Q: The target is TusC, a sulfurtransferase complex subunit from Idiomarinaceae: MTMKRIAILQCSAARDSATEALDIALALASFDYPVQLILSDEAVKSLLNQPSKRYAMLELLDAEPIAISSTNITDTTALPANIDTVIVSPQQLKHHLNQFDEVLQFS

The starting nanobody, numbered sequentially along its chain, is: QLQLVESGGGLVQAGGSMRLSCAASGFTDSSILGWHRQAPGKQRELVAKIHRALIQYDDSVKGRFTISRDNTKNTVYLQMNSLKVEDTAVYYCAAIDFRGEDMSQYWGQGTQVTVSS

This is the structural model for those sequences.
Amino acid sequence: MTMKRIAILQCSAARDSATEALDIALALASFDYPVQLILSDEAVKSLLNQPSKRYAMLELLDAEPIAISSTNITDTTALPANIDTVIVSPQQLKHHLNQFDEVLQFS
Amino acid sequence: QLQLVESGGGLVQAGGSMRLSCAASGFTDSSILGWHRQAPGKQRELVAKIHRALIQYDDSVKGRFTISRDNTKNTVYLQMNSLKVEDTAVYYCAAIDFRGEDMSQYWGQGTQVTVSS
């Protein structure tokens, strides 16, 4: 059975929404789904100012690098070095999302 | 208090069915719950796990075993059909708690399932 490739699109830094998005991404990775957490706009703040150590678990579970899609963060130097990230510009985001079989949005 | 308590094990004839239950007190619906088994002289192996709609089975039990979860009772079930002698093992309920830094894994005491020919 071919595993679906799943995007978890987080658009908000609100604590409950960010926690739920990360929980689902970790669960999918734990079940061997190809999964990517994508932080859009304000959600990038979840990686700033004492981010949860659980974000680093995604790499350990072989999830794709966390995609950062924000007009204010255009490279990874402002992000924690221990968290595997990649930049997907806001202009590229729609095309990027089309590469996934499912997109689950958390706002 | 976090607690996993298995029940439902026992002796069953090959071809028969059995349902295991695990009361998963203190675990939330965000936890991964599952069943592992350990046959004599072998390592403990995953049988099935469930998180919300996500379900995974070991290939050796696909089509015969069904995992389900009742969040209102905080209970996870393993329905075992078409049992074979090689299914004989101690079955352990397990949980992964995402709130820990290393995603800690918790275990129940185990319940014996013996399948006779």

A: All structures and outcomes here come from computed predictions of the interface, not from measurements.

Q: The binder's Ile32, in CDR1, rests against the target's Phe31. What does Ile32→Leu do?

A: It is expected to hurt badly, and the mutant has no reliable pose. Both side chains are hydrophobic and equal in size, so the branching probably matters.

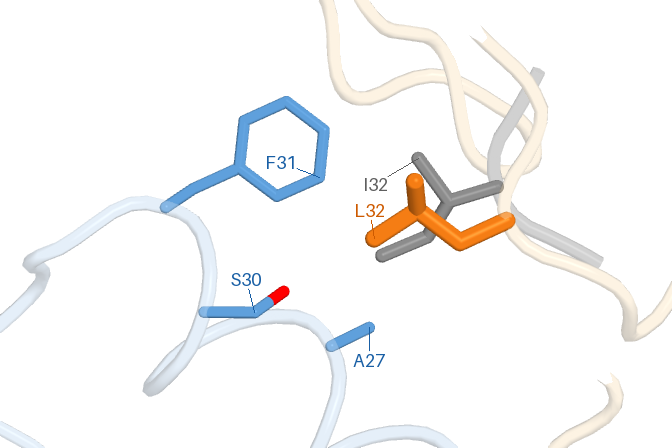
Ile32→Leu, with the old side chain gray, the new one orange, and target Ala27, Ser30 and Phe31 blue. The close-ups each come from a single predicted structure, whose polar contacts are dashed; the text counts only contacts that most of the models share.

Q: In CDR3, Phe98 touches target Leu26 and Ala27, and its backbone hydrogen-bonds to target Arg54. What about Phe98→Lys?

A: Predicted binding is greatly reduced. The binder's placement becomes uncertain, perhaps because a charged group suits that nonpolar patch poorly.

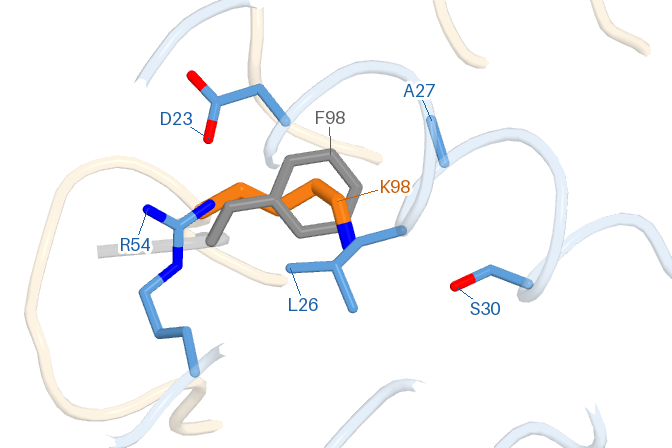
Phe98→Lys near target Asp23, Leu26, Ala27 and Arg54.

Q: Ile50, in CDR2, only grazes target Phe31. How does Ile50→Leu fare?

A: It is a predicted loss, with no dependable pose. Such a marginal contact does not explain the result.

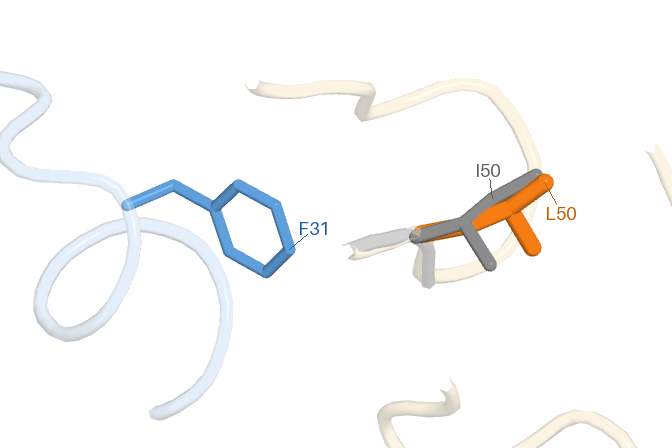
Ile50→Leu beside target Phe31.

Q: Back at binder Phe98, over target Leu26 and Ala27, what does Phe98→His do?

A: The modelled interaction gets much weaker, and no clear pose emerges. Histidine keeps a ring but is more polar, suggesting that a ring alone is not enough.

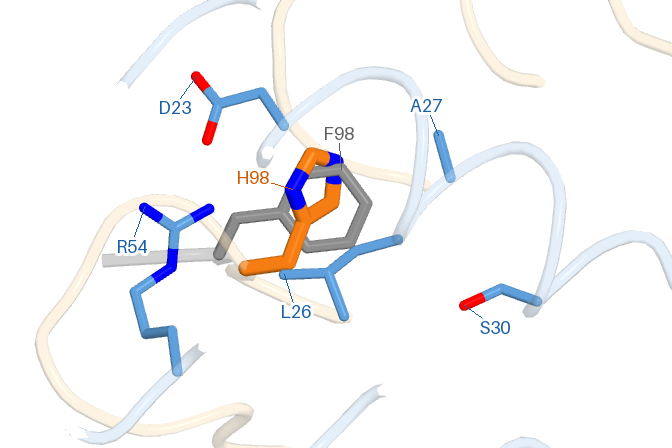
Phe98→His near target Asp23, Leu26, Ala27 and Arg54.

Q: Leu54, in CDR2, nestles among target Ala27, Leu28, Phe31 and Tyr33. And Leu54→Val?

A: It is predicted to destabilize the complex severely, leaving the pose unresolved. Valine may be too short to fill this hydrophobic site.

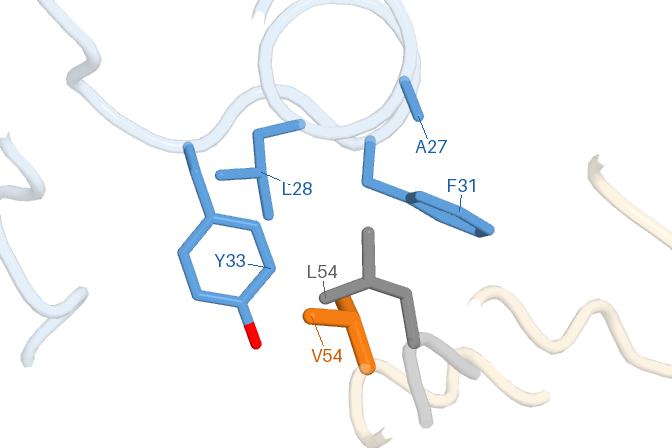
Leu54→Val among target Ala27, Leu28, Phe31 and Tyr33.

Q: Arg99, in CDR3, has no consistent partner on the target. What happens with Arg99→Leu?

A: Predicted binding is reduced, and the mutant cannot be placed reliably. The contacts offer no explanation. The starting sequence remains the best design so far.

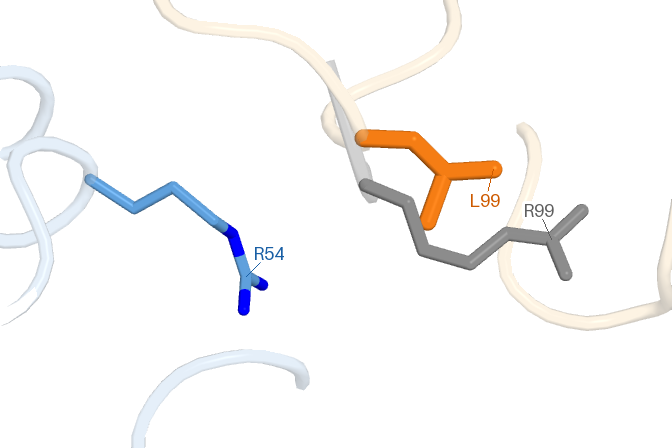
Arg99→Leu near target Arg54.

Q: His51, in CDR2, lies against target Ala27 and Phe31. What comes of His51→Phe?

A: This edit is expected to help and is carried forward. Phenylalanine keeps both contacts and reaches target Ile24, so a larger, less polar ring seems to suit this surface. Elsewhere, binder Phe98 gains contact with target Asp23, while binder Leu54 and Glu101 lose their packing against target Ala27 and Lys53, respectively.

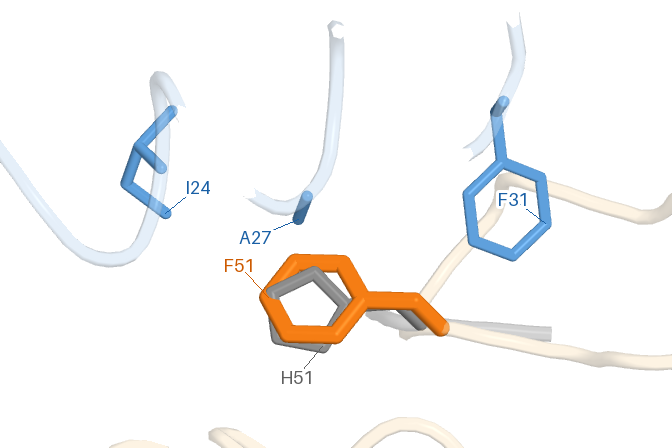
His51→Phe beside target Ile24, Ala27 and Phe31.

Q: With Phe51 in place, what about Ile50→Trp, where the isoleucine just brushes target Phe31?

A: That is a large predicted loss, with no trustworthy pose. Since leucine also fares poorly, isoleucine's shape may help support CDR2.

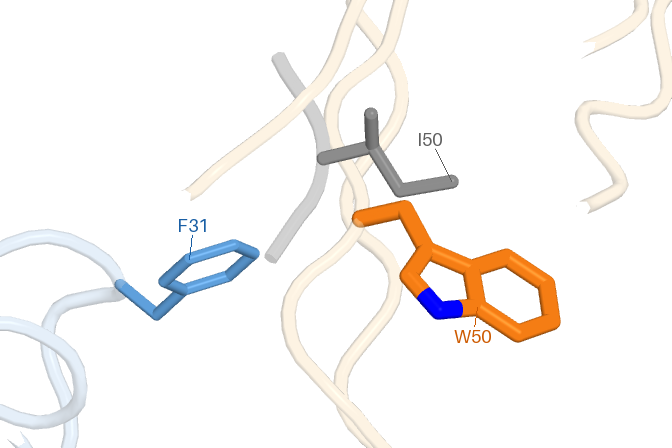
Ile50→Trp beside target Phe31.

Q: The backbone of Gly100, in CDR3, hydrogen-bonds to target Arg54. What does Gly100→Ser do?

A: The modelled interaction gets stronger, so Ser100 joins Phe51 in the best design so far. Serine itself only skims target Arg54. However, binder Arg99 gains a salt bridge to target Asp23, and binder Leu54 and Glu101 regain their lost packing. Being less flexible than glycine, serine may favor a loop shape that positions its neighbors better.

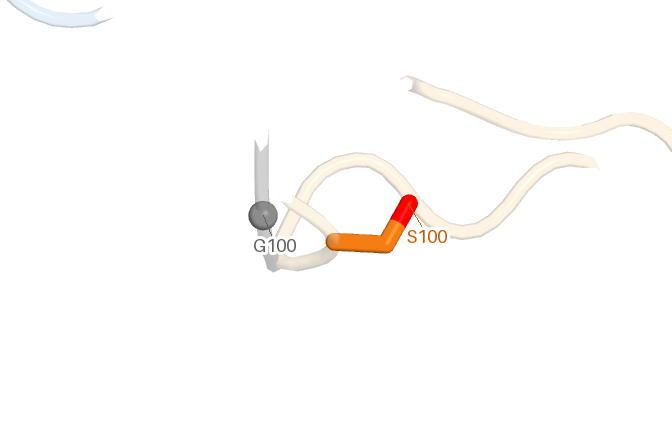
Gly100→Ser, with the old binder laid onto the new pose and no target residue close enough to draw.

Q: Met103, in CDR3, now touches target Leu26, Arg54 and Met57. How does Met103→Gln compare?

A: It is expected to hurt. Of those partners, glutamine keeps only Met57, and binder Glu101 stops packing against target Lys53. A polar amide is probably a poor substitute for methionine's greasy tip.

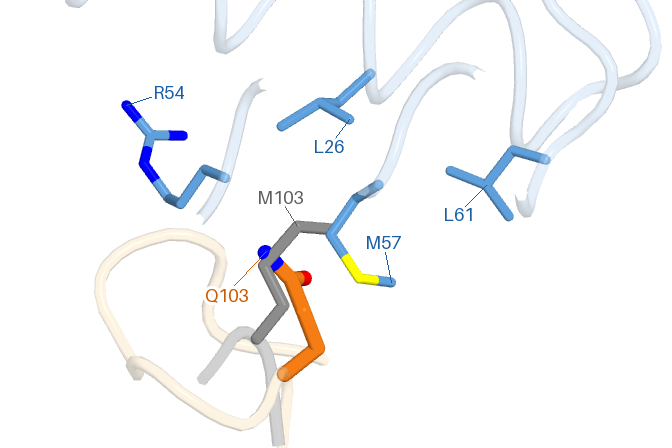
Met103→Gln near target Leu26, Arg54, Met57 and Leu61.

Q: Lys49, in CDR2, hydrogen-bonds to the backbone of target Ser30 and leans on target Phe31. What about Lys49→Arg?

A: Predicted binding is reduced. Arginine keeps both interactions, but binder Gln56 loses its hydrogen bond to target Asp32, and binder Leu54 loses target Ala27. The bulkier tip may nudge nearby residues out of place.

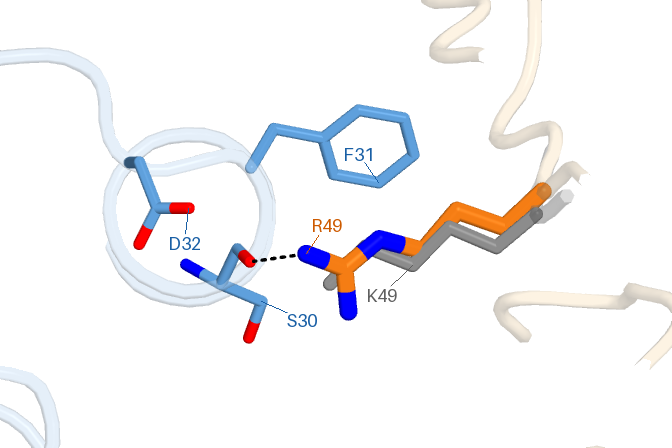
Lys49→Arg beside target Ser30, Phe31 and Asp32.

Q: And Met103→Asn, replacing the methionine that meets target Leu26, Arg54 and Met57?

A: The modelled interaction gets weaker. Only the Met57 contact survives, as with glutamine, which suggests that this position needs a long, nonpolar side chain.

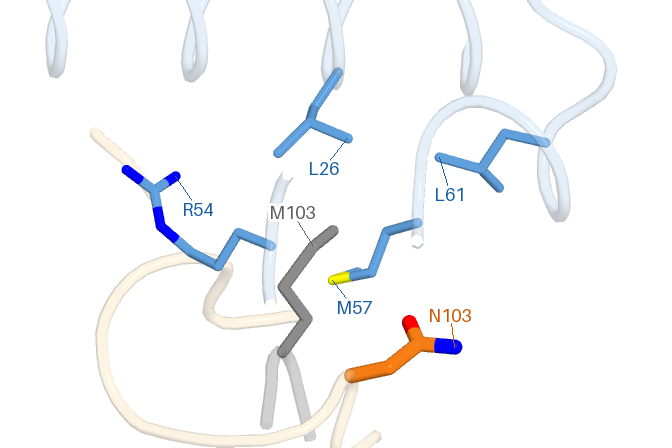
Met103→Asn near target Leu26, Arg54, Met57 and Leu61.

Q: Arg52, in CDR2, forms a salt bridge with target Glu20. What follows from Arg52→Val?

A: It is predicted to destabilize the complex. Short, uncharged valine finds no lasting contact with the target, so the missing charge pair is the likely cost.

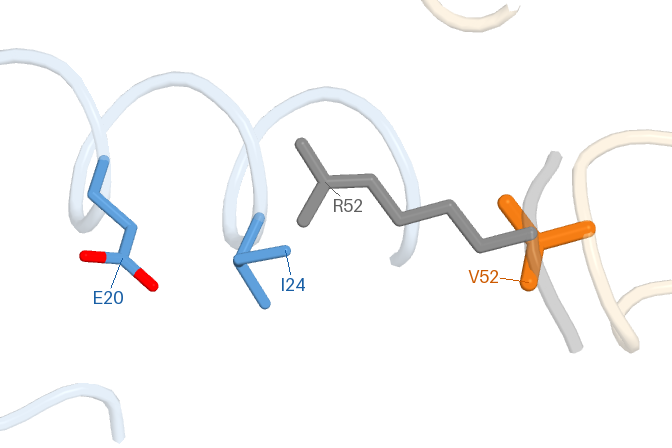
Arg52→Val near target Glu20 and Ile24.

Q: Binder Phe98 now lies against target Asp23, Leu26 and Ala27, with its backbone bonded to target Arg54. What does Phe98→Leu do?

A: Predicted binding is greatly improved, and Leu98 is kept alongside Phe51 and Ser100. Leucine gives up target Asp23 but retains the other contacts, including the hydrogen bond, while binder Met103 reaches target Leu61. Taken with lysine and histidine, this suggests a site that needs a hydrophobic residue and fits leucine better than a broad ring.

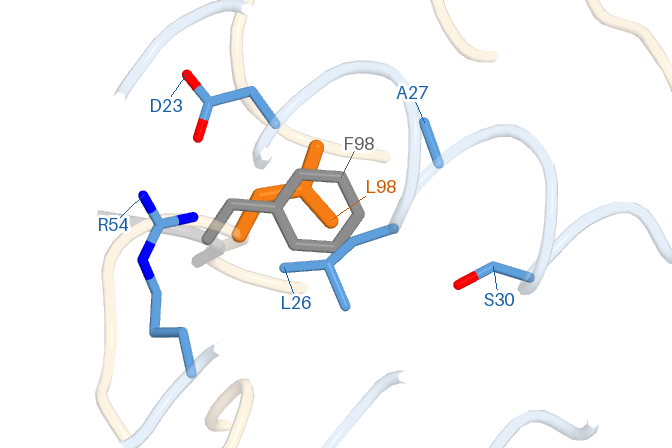
Phe98→Leu near target Asp23, Leu26, Ala27 and Arg54.

Q: Binder Arg99 now touches target Thr19 and forms a salt bridge with target Asp23, though it sits near the like charge of target Arg54. How does Arg99→Phe fare?

A: It is a large predicted loss. The ring hardly reaches target Asp23, binder Leu98 loses target Leu26 and Ala27, and binder Met103 loses target Leu61. Binder Glu101 gains packing and a hydrogen bond with target Ser52, which evidently do not compensate. The salt bridge may help hold CDR3 in place.

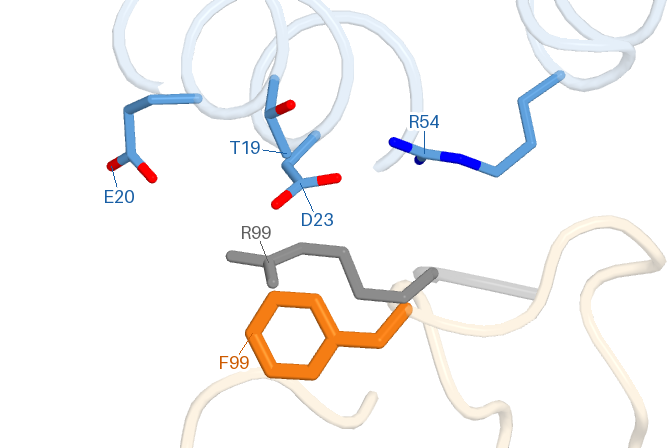
Arg99→Phe near target Thr19, Glu20, Asp23 and Arg54.

Q: Binder Phe51 covers target Ile24, Ala27 and Phe31. What about Phe51→Val?

A: This edit is expected to hurt. Valine reaches only target Phe31, although binder Arg52 picks up target Ile24. A small hydrophobic residue apparently cannot span the patch.

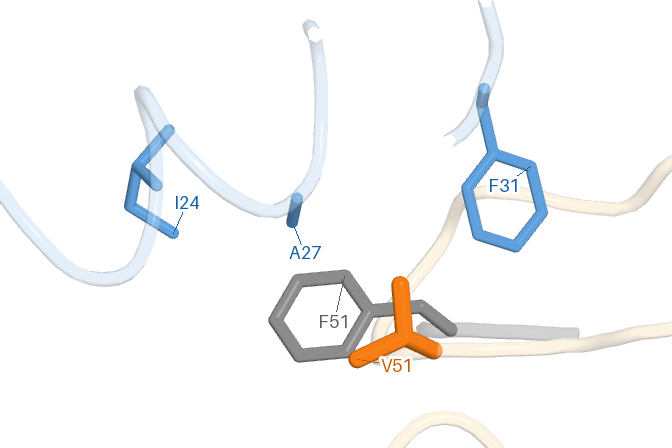
Phe51→Val beside target Ile24, Ala27 and Phe31.

Q: What does Arg99→Tyr do, in place of the arginine that touches target Thr19 and pairs with target Asp23?

A: The modelled interaction gets much weaker. Tyrosine touches both residues but cannot form the salt bridge, and binder Leu98 loses target Leu26. Packing alone seems unable to replace the charge.

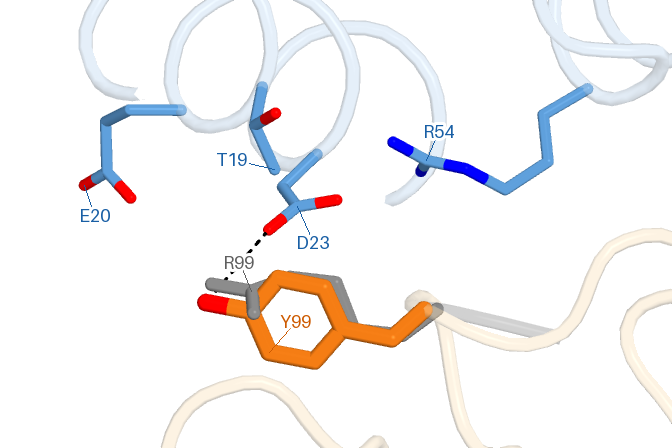
Arg99→Tyr near target Thr19, Glu20, Asp23 and Arg54.

Q: Which design ranks highest overall?

A: The one carrying His51→Phe, Phe98→Leu and Gly100→Ser, which has a confidently modelled interface and far better predicted binding than the start. Its sequence is: QLQLVESGGGLVQAGGSMRLSCAASGFTDSSILGWHRQAPGKQRELVAKIFRALIQYDDSVKGRFTISRDNTKNTVYLQMNSLKVEDTAVYYCAAIDLRSEDMSQYWGQGTQVTVSS

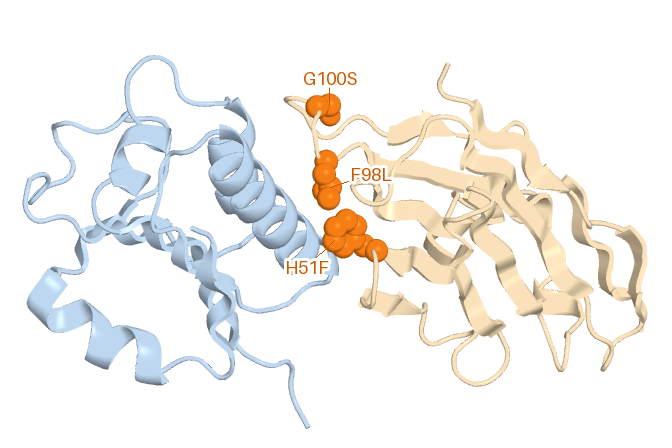
The whole final complex, with the target pale blue, the binder pale orange, and side chains that differ from the start as orange spheres.

Q: What does this target want from a binder?

A: The predictions favor closely fitted hydrophobic side chains on the target's helical surface. Binder Ile32, Phe51 and Leu54 gather around target Phe31. Binder Leu98 covers target Leu26 and Ala27, and binder Met103 spans target Leu26, Met57 and Leu61.

Around that core, they favor arginines at binder positions 52 and 99, paired with target Glu20 and Asp23, and lysine at 49, bonded to the backbone of target Ser30. Binder Ile50 and Ser100 are preferred despite little direct contact, possibly because they shape the loops.

They disfavor polar or charged residues at binder positions 98 and 103, shortening 51 or 54 to valine, and removing either arginine's charge. Even conservative edits call for care, since Ile32→Leu, Ile50→Leu and Lys49→Arg are all predicted losses.